Client: The target is a HIT family protein from Eubacteriales: MSCIFCKILNGDIPSNKVFENDNFIAILDAFPANEGHTLVIPKKHFENIFEIDEEVLKEGYAIAKRIASSIKKSLNIENINILQNNGVLAGQTVNHFHIHVIPRLENDTVVMKSTPISIDNEKIKQIMLDIKNNI

The starting minibinder is: MGFNALPGSEEERRKIAEGLYEIVLAYYLRREGRMPTPEELRAAAEELMESFSERYREVAMELFLEEMRRRAAQ

Predicted structure:
């Protein structure tokens, strides 16, 4: 599959790398929400959280922690989102697993808004059992 | 947020369009070592956009084509 992140990994598209090891790169987002917005990307192509190997997933989040800590220290940022989207409705634009590290600033334009819904108690119990029984 | 959401404002659309153009151009230049024709650049864009989810692919291609036309008019 021809993938923009795979092409970045092959060196076919330039990037601003802040971290690299055998299994991952971390690069600045080309369309940043705020200064320092960084992507943690596995070198092996996995489409989403349902496809990625668990050990790679664990390493990816450890790297995201290191990137977030570096942003906090070097950019004087106290508030950071860690975000990983799976599927178009959830905001996944590129079909290659990646973790966003998004610095947050007072009055920035990042919107993560929802309105709580009402669910009756019988339905809540059924949802709980369904999830529990399929782990 | 950035490219992970469909752009709403004209300013957001322009920034995304410019970024997409630069990415496609950089990709072509590294591969071929020469400037593309408009048709060659479009083909490279189509290749790269295959990695986008279906929802965003059309929007991304539309924005890329708008930017390509804008630069051709200069």
């Amino acid at each position: 599959m021809s993938c923009i992140f795979c092409k970045i990994l092959n060196g076919d598209i330039p990037s601003n790398k802040v971290f690299e090891n055998d299994n991952f790169i971390a690069i600045l987002d080309a369309f940043p929400a705020n200064e320092g917005h960084t992507l943690v990307i596995p070198k092996k192509h996995f489409e989403n959280i349902f496809e990625i190997d668990e050990e790679v997933l664990k390493e990816g989040y450890a790297i995201a922690k290191r990137i977030a800590s570096s942003i906090k220290k070097s950019l004087n940022i106290e508030n950071i989102n860690i975000l990983q989207n799976n599927g178009v409705l959830a905001g996944q634009t590129v079909n290659h697993f990646h973790i966003h590290v998004i610095p947050r600033l007072e009055n920035d334009t990042v919107v993560m808004k929802s309105t709580p819904i009402s669910i009756d108690n019988e339905k809540i119990k059924q949802i709980m059992l369904d999830i529990k029984n399929n782990i | 947020m950035g490219f992970n959401a469909l752009p709403g404002s004209e300013e957001e659309r322009r920034k995304i369009a410019e970024g997409l153009y630069e990415i496609v151009l950089a990709y072509y230049l590294r591969r071929e070592g020469r400037m593309p024709t408009p048709e060659e650049l479009r083909a490279a864009a189509e290749e790269l956009m295959e990695s986008f989810s279906e929802r965003y692919r059309e929007v991304a291609m539309e924005l890329f084509l708008e930017e390509m036309r804008r630069r051709a008019a200069q």

Consultant: All structures and binding effects here are computed predictions, not measurements.

Client: Comment on whether the binder mutations M1V and N4F favour or disfavour binding.

Consultant: They are predicted to do neither. N4 hydrogen-bonds to target H100, whereas F4 rests against target T93. Binder position 1 goes from no steady contact to grazing target I102, and binder Y27 loses its hydrogen bond to target K7. New packing may offset lost polar contacts. The starting design remains the running best.

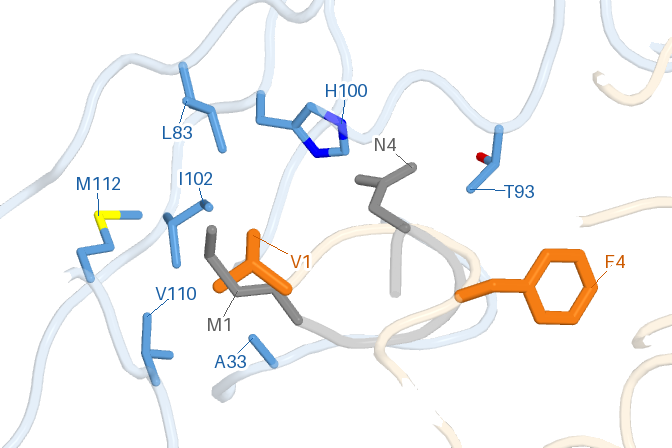
M1V and N4F near target T93, H100 and I102, with old side chains gray, new ones orange and target residues blue. Here and below, any dashes link polar atoms that lie close in one sampled model; the text follows the consensus of the predictions, so the two can differ.

Client: Do F3G and S53T improve binding?

Consultant: Yes, predicted binding improves greatly. G3 gives up phenylalanine's packing on target F31 and T93, only brushing target L89, A90 and G91. T53 keeps serine's backbone-directed hydrogen bonds to target Q92 and T93 and, with an extra methyl group, packs against both as well as V88. Binder E50 and S51 gain hydrogen bonds to target S2, while binder Y56 leaves target V88 and Q92. The loop may sit better, but neither mutation is isolated. This becomes the running best.

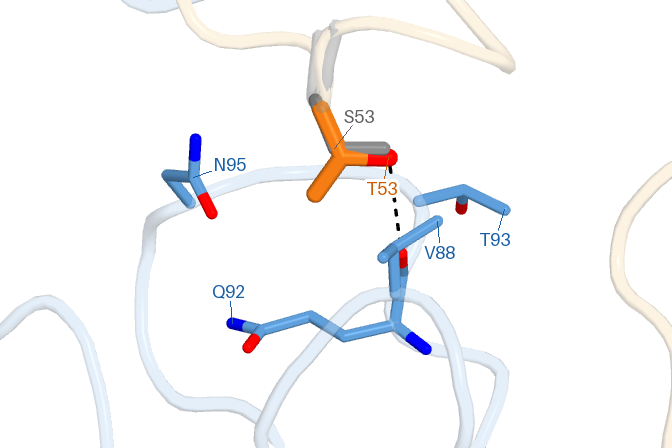
S53T beside target V88, Q92, T93 and N95.

Client: Real talk, are K15A, G19A, R30A and T53P bad news for binding?

Consultant: Yes, predicted binding suffers badly, and no reliable complex emerges. K15 and G19 only skim target F31, while R30 lies against target D12 and P14. Proline has no backbone NH and restricts the chain, so it may disrupt T53's pairing with target T93.

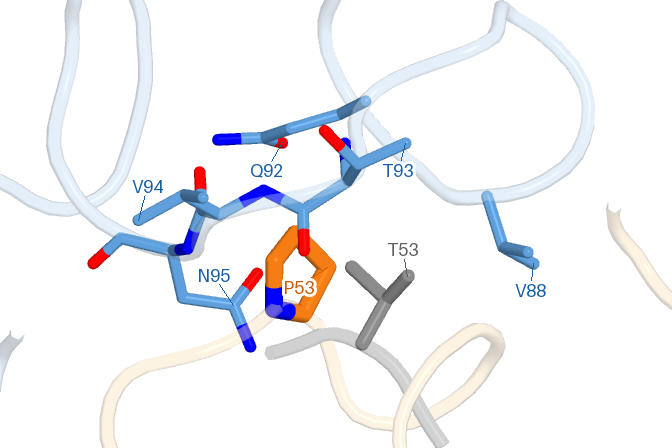
T53P overlaid on the earlier pose, near target V88, Q92 and T93.

Client: Classify the S51Y, T53F mutant as affinity-enhancing, affinity-reducing or neutral.

Consultant: Strongly affinity-reducing in the prediction, with no convincing placement. S51 hydrogen-bonds to the target backbone at S2, I4 and N95, and T53 at Q92 and T93. Two aromatic rings probably crowd such a close approach.

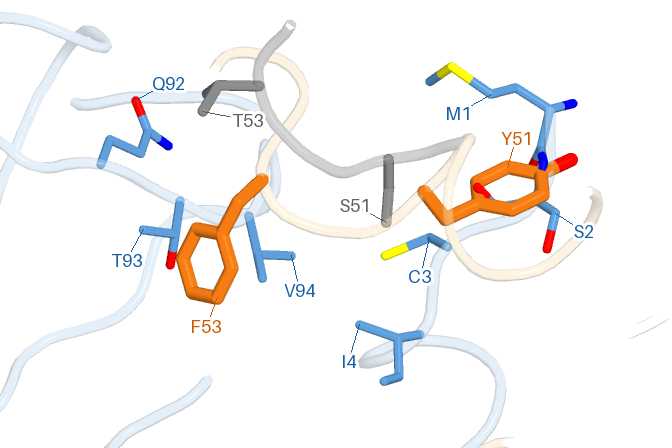
S51Y and T53F overlaid on the earlier pose, near target C3, I4, Q92 and T93.

Client: Do E47Y and L48N favour or disfavour binding?

Consultant: They heavily disfavour predicted binding, leaving the pose uncertain. E47 forms a salt bridge with target K7, and L48 packs against target K7 and I13. Tyrosine removes the charge and asparagine makes a hydrophobic contact polar, so either could be responsible.

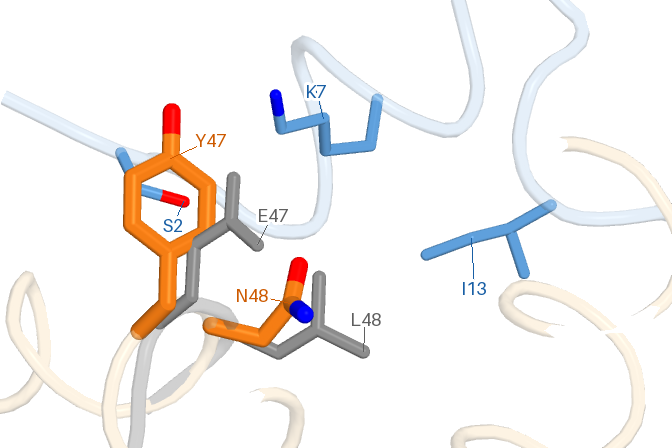
E47Y and L48N overlaid on the earlier pose, near target S2, K7 and I13.

Client: Do E47I and F52Y improve binding?

Consultant: No, modelled binding is far worse, without a dependable pose. Isoleucine cannot keep the salt bridge to target K7. F52 sits against target I4 and V94, nonpolar neighbours that may tolerate an added hydroxyl poorly.

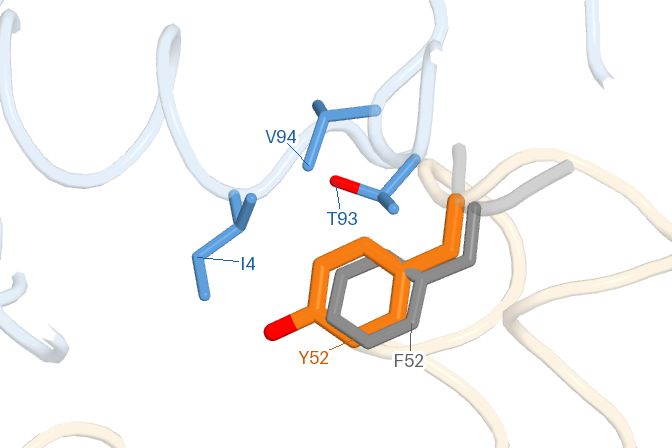
F52Y overlaid on the earlier pose, near target I4, T93 and V94.

Client: Are G3Y, R30L, E47Y and E50S bad news?

Consultant: Yes, predicted binding falls sharply, and the new contacts cannot be trusted. G3Y adds bulk near target L89, while the others alter R30's packing on target D12 and P14, E47's salt bridge and E50's contact with target S2. No single cause can be separated out.

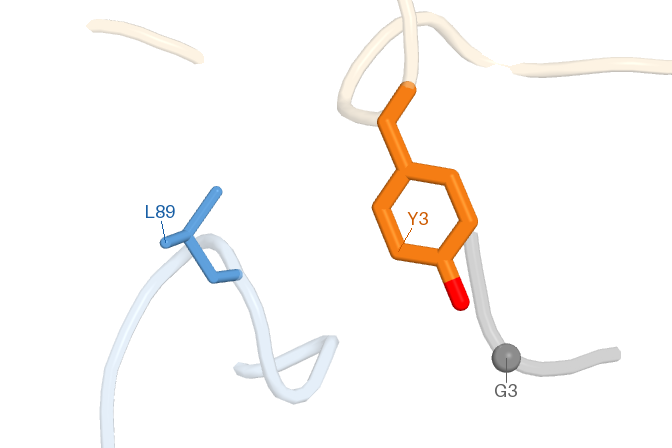
G3Y overlaid on the earlier pose, near target L89.

Client: How would you classify the R30L, L48F mutant?

Consultant: As severely affinity-reducing, by prediction, with no settled pose. Phenylalanine may be too large for L48's place against target K7 and I13. R30L also removes a positive charge beside target D12.

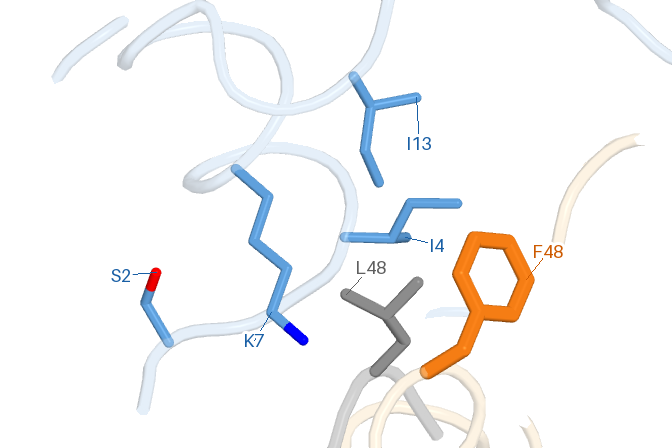
L48F among target S2, I4, K7 and I13.

Client: Comment on I16L, L20V, Y27L and E47D together.

Consultant: They strongly disfavour computed binding, and the binder's placement is unclear. I16 and L20 both touch target F31. Y27 lies across target K7, D12 and I13 and hydrogen-bonds to K7, which leucine's side chain cannot do. Aspartate keeps E47's charge but may not reach that lysine.

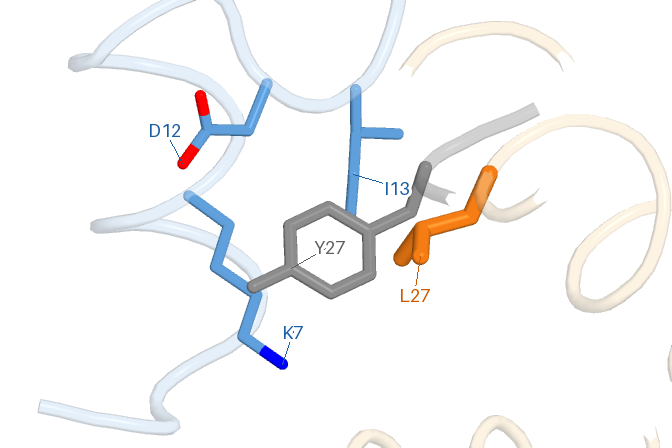
Y27L beside target K7, D12 and I13.

Client: Do I16G and Y27W improve binding?

Consultant: No, binding is expected to be much worse, and no credible pose appears. Glycine removes the side chain touching target F31 and may loosen the first helix. Tryptophan is bulkier than Y27 and has no hydroxyl to offer target K7.

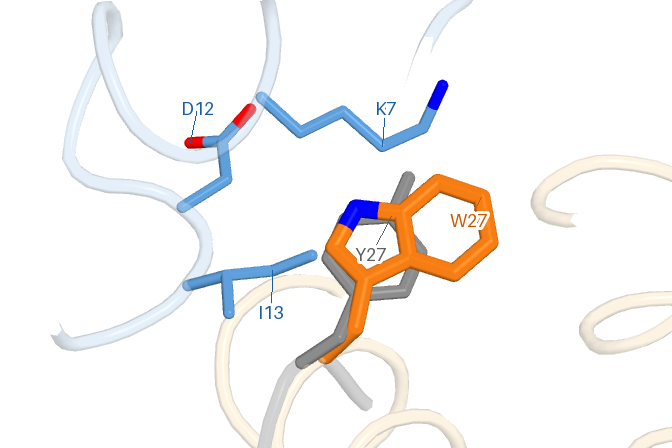
Y27W beside target K7, D12 and I13.

Client: Real talk, are G2E and R55Y bad news?

Consultant: No, the prediction is neutral news. G2 has no steady contact, whereas E2 hydrogen-bonds to target T93 and H98 and touches H100. Y55 retains little of arginine's packing on target V88, and binder E50 gains contact with target M1. The added bonds bring no clear benefit, so the running best stays.

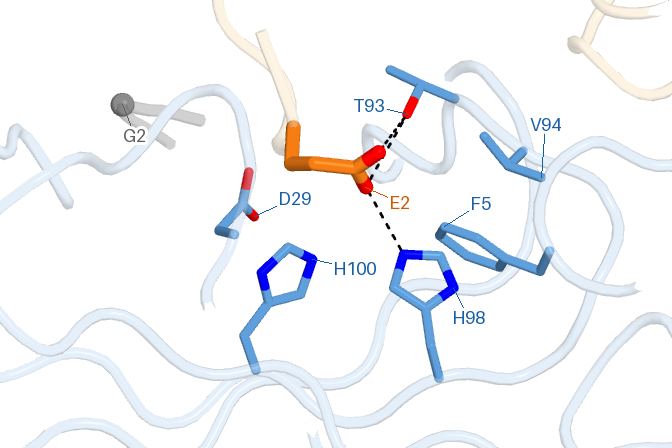
G2E near target T93, H98 and H100, with the old binder overlaid on the new pose.

Client: Classify the E47M, Y56H mutant.

Consultant: It is predicted to be sharply affinity-reducing, with no trustworthy arrangement. Methionine has length but no charge for target K7, and histidine offers a smaller ring where Y56 meets target T93. Either could matter.

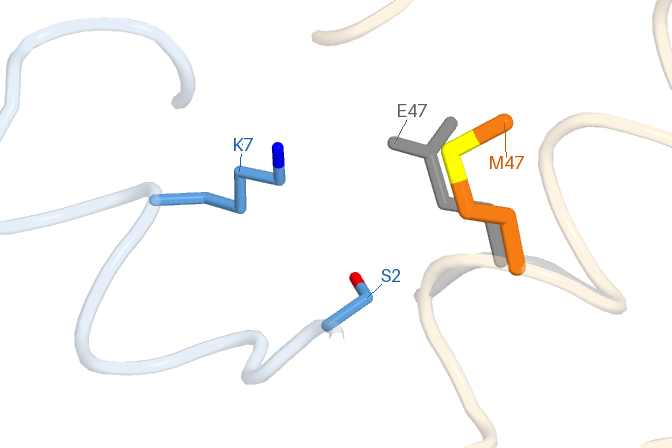
E47M overlaid on the earlier pose, near target S2 and K7.

Client: Do L20Y and S51N favour or disfavour binding?

Consultant: They favour predicted binding. Y20 keeps leucine's contact with target F31, now ring against ring. N51 loses serine's hydrogen bond to target I4 but keeps the backbone pairing with target S2 and N95, adds a bond to N95, and extends its packing from target C3 to M1 and S2. Binder E50 also reaches target M1, while binder R55 leaves target V88. Fuller coverage of the target's N-terminus may help. Both mutations join the running best.

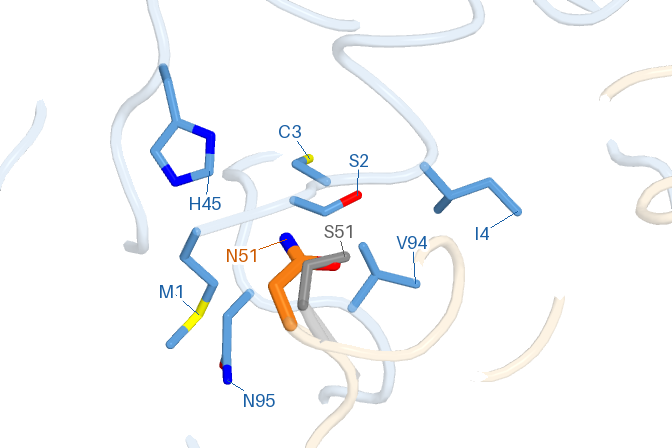
S51N among target M1, S2, C3, I4 and N95.

Client: Do K15I, I16F, E22D and Y28F improve binding?

Consultant: Yes, modelled binding improves, and all four join the running best. Position 15 still grazes target F31, position 16 still packs against it, and binder M1 loses contact with it. Positions 22 and 28 make no steady target contact before or after. A more hydrophobic, aromatic surround may suit F31, but the contacts do not clearly explain the gain.

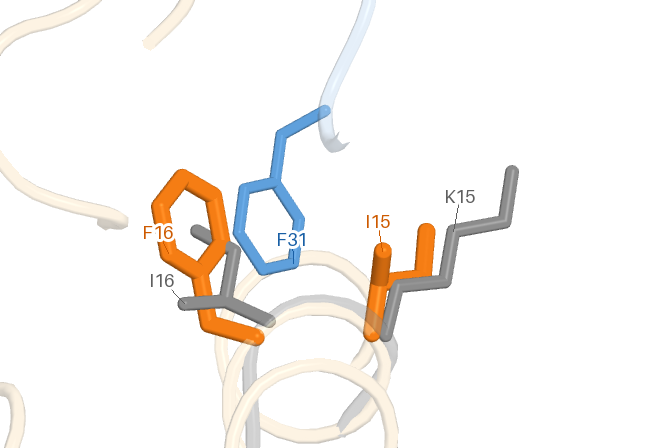
I16F and K15I beside target F31.

Client: Are N51V and Y56Q bad news?

Consultant: Yes, expected binding drops steeply, with the pose unresolved. Branched valine may distort the backbone pairing N51 makes with target S2 and N95, while glutamine removes Y56's ring from target T93.

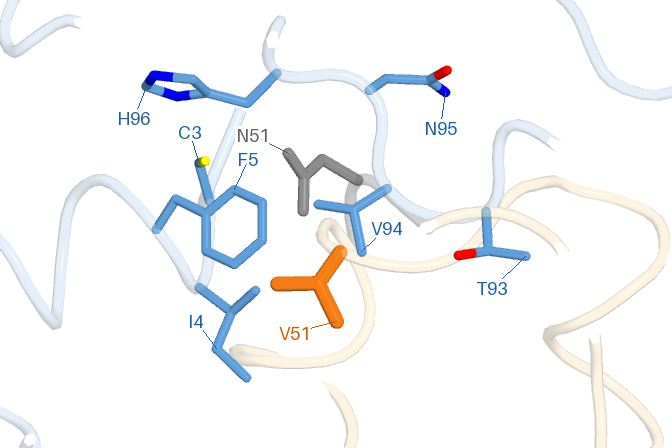
N51V overlaid on the earlier pose, near target C3, I4 and N95.

Client: Classify the Y20L, R30N mutant.

Consultant: Neutral for predicted affinity, so the running best stays. L20 still packs against target F31. N30 keeps contact with target D12 and hydrogen-bonds to its backbone instead of G11's. This hints that S51N matters more than L20Y in their shared gain, though neither is tested alone.

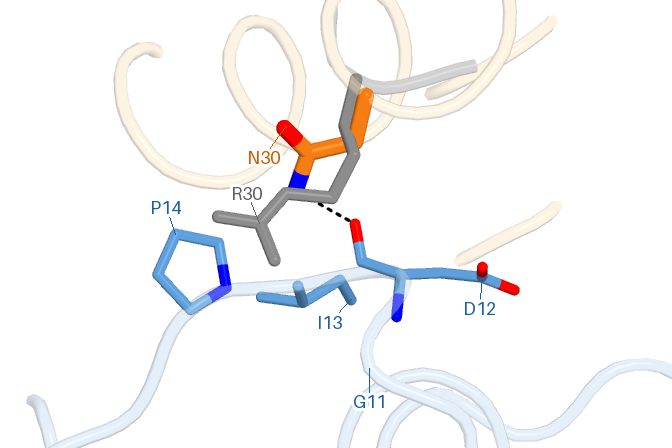
R30N beside target G11, D12, I13 and P14.

Client: Which design is best overall?

Consultant: The one carrying F3G, K15I, I16F, L20Y, E22D, Y28F, S51N and S53T, which has a confidently modelled interface and is predicted to bind far better than the start: MGGNALPGSEEERRIFAEGYYDIVLAYFLRREGRMPTPEELRAAAEELMENFTERYREVAMELFLEEMRRRAAQ

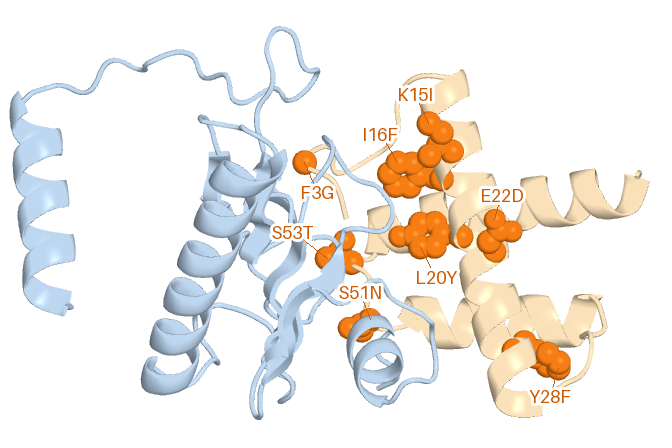
The final complex, with the target pale blue, the binder pale orange and side chains that differ from the start as orange spheres.

Client: What does this target want from a binder?

Consultant: The predictions favour a binder loop that pairs with the target backbone through compact polar residues: N51 against target S2 and N95, and T53 against target Q92 and T93. Binder F52 supplies a nonpolar ring for target I4 and V94, Y56 a ring for target T93, and E50 a hydrogen bond to target S2.

Around target K7 and I13, they favour the binder's acidic E47, hydrogen-bonding Y27 and aliphatic L48. Target F31 suits hydrophobic partners at binder positions 16, 20 and 23, with leucine or tyrosine acceptable at 20. Binder position 30 appears to accept arginine or asparagine near target D12.

They argue against replacing binder E47 or Y27, putting rings at 48, 51 or 53, or introducing valine at 51 or proline at 53. Every mutant combines several mutations, so these single-position preferences remain inferences.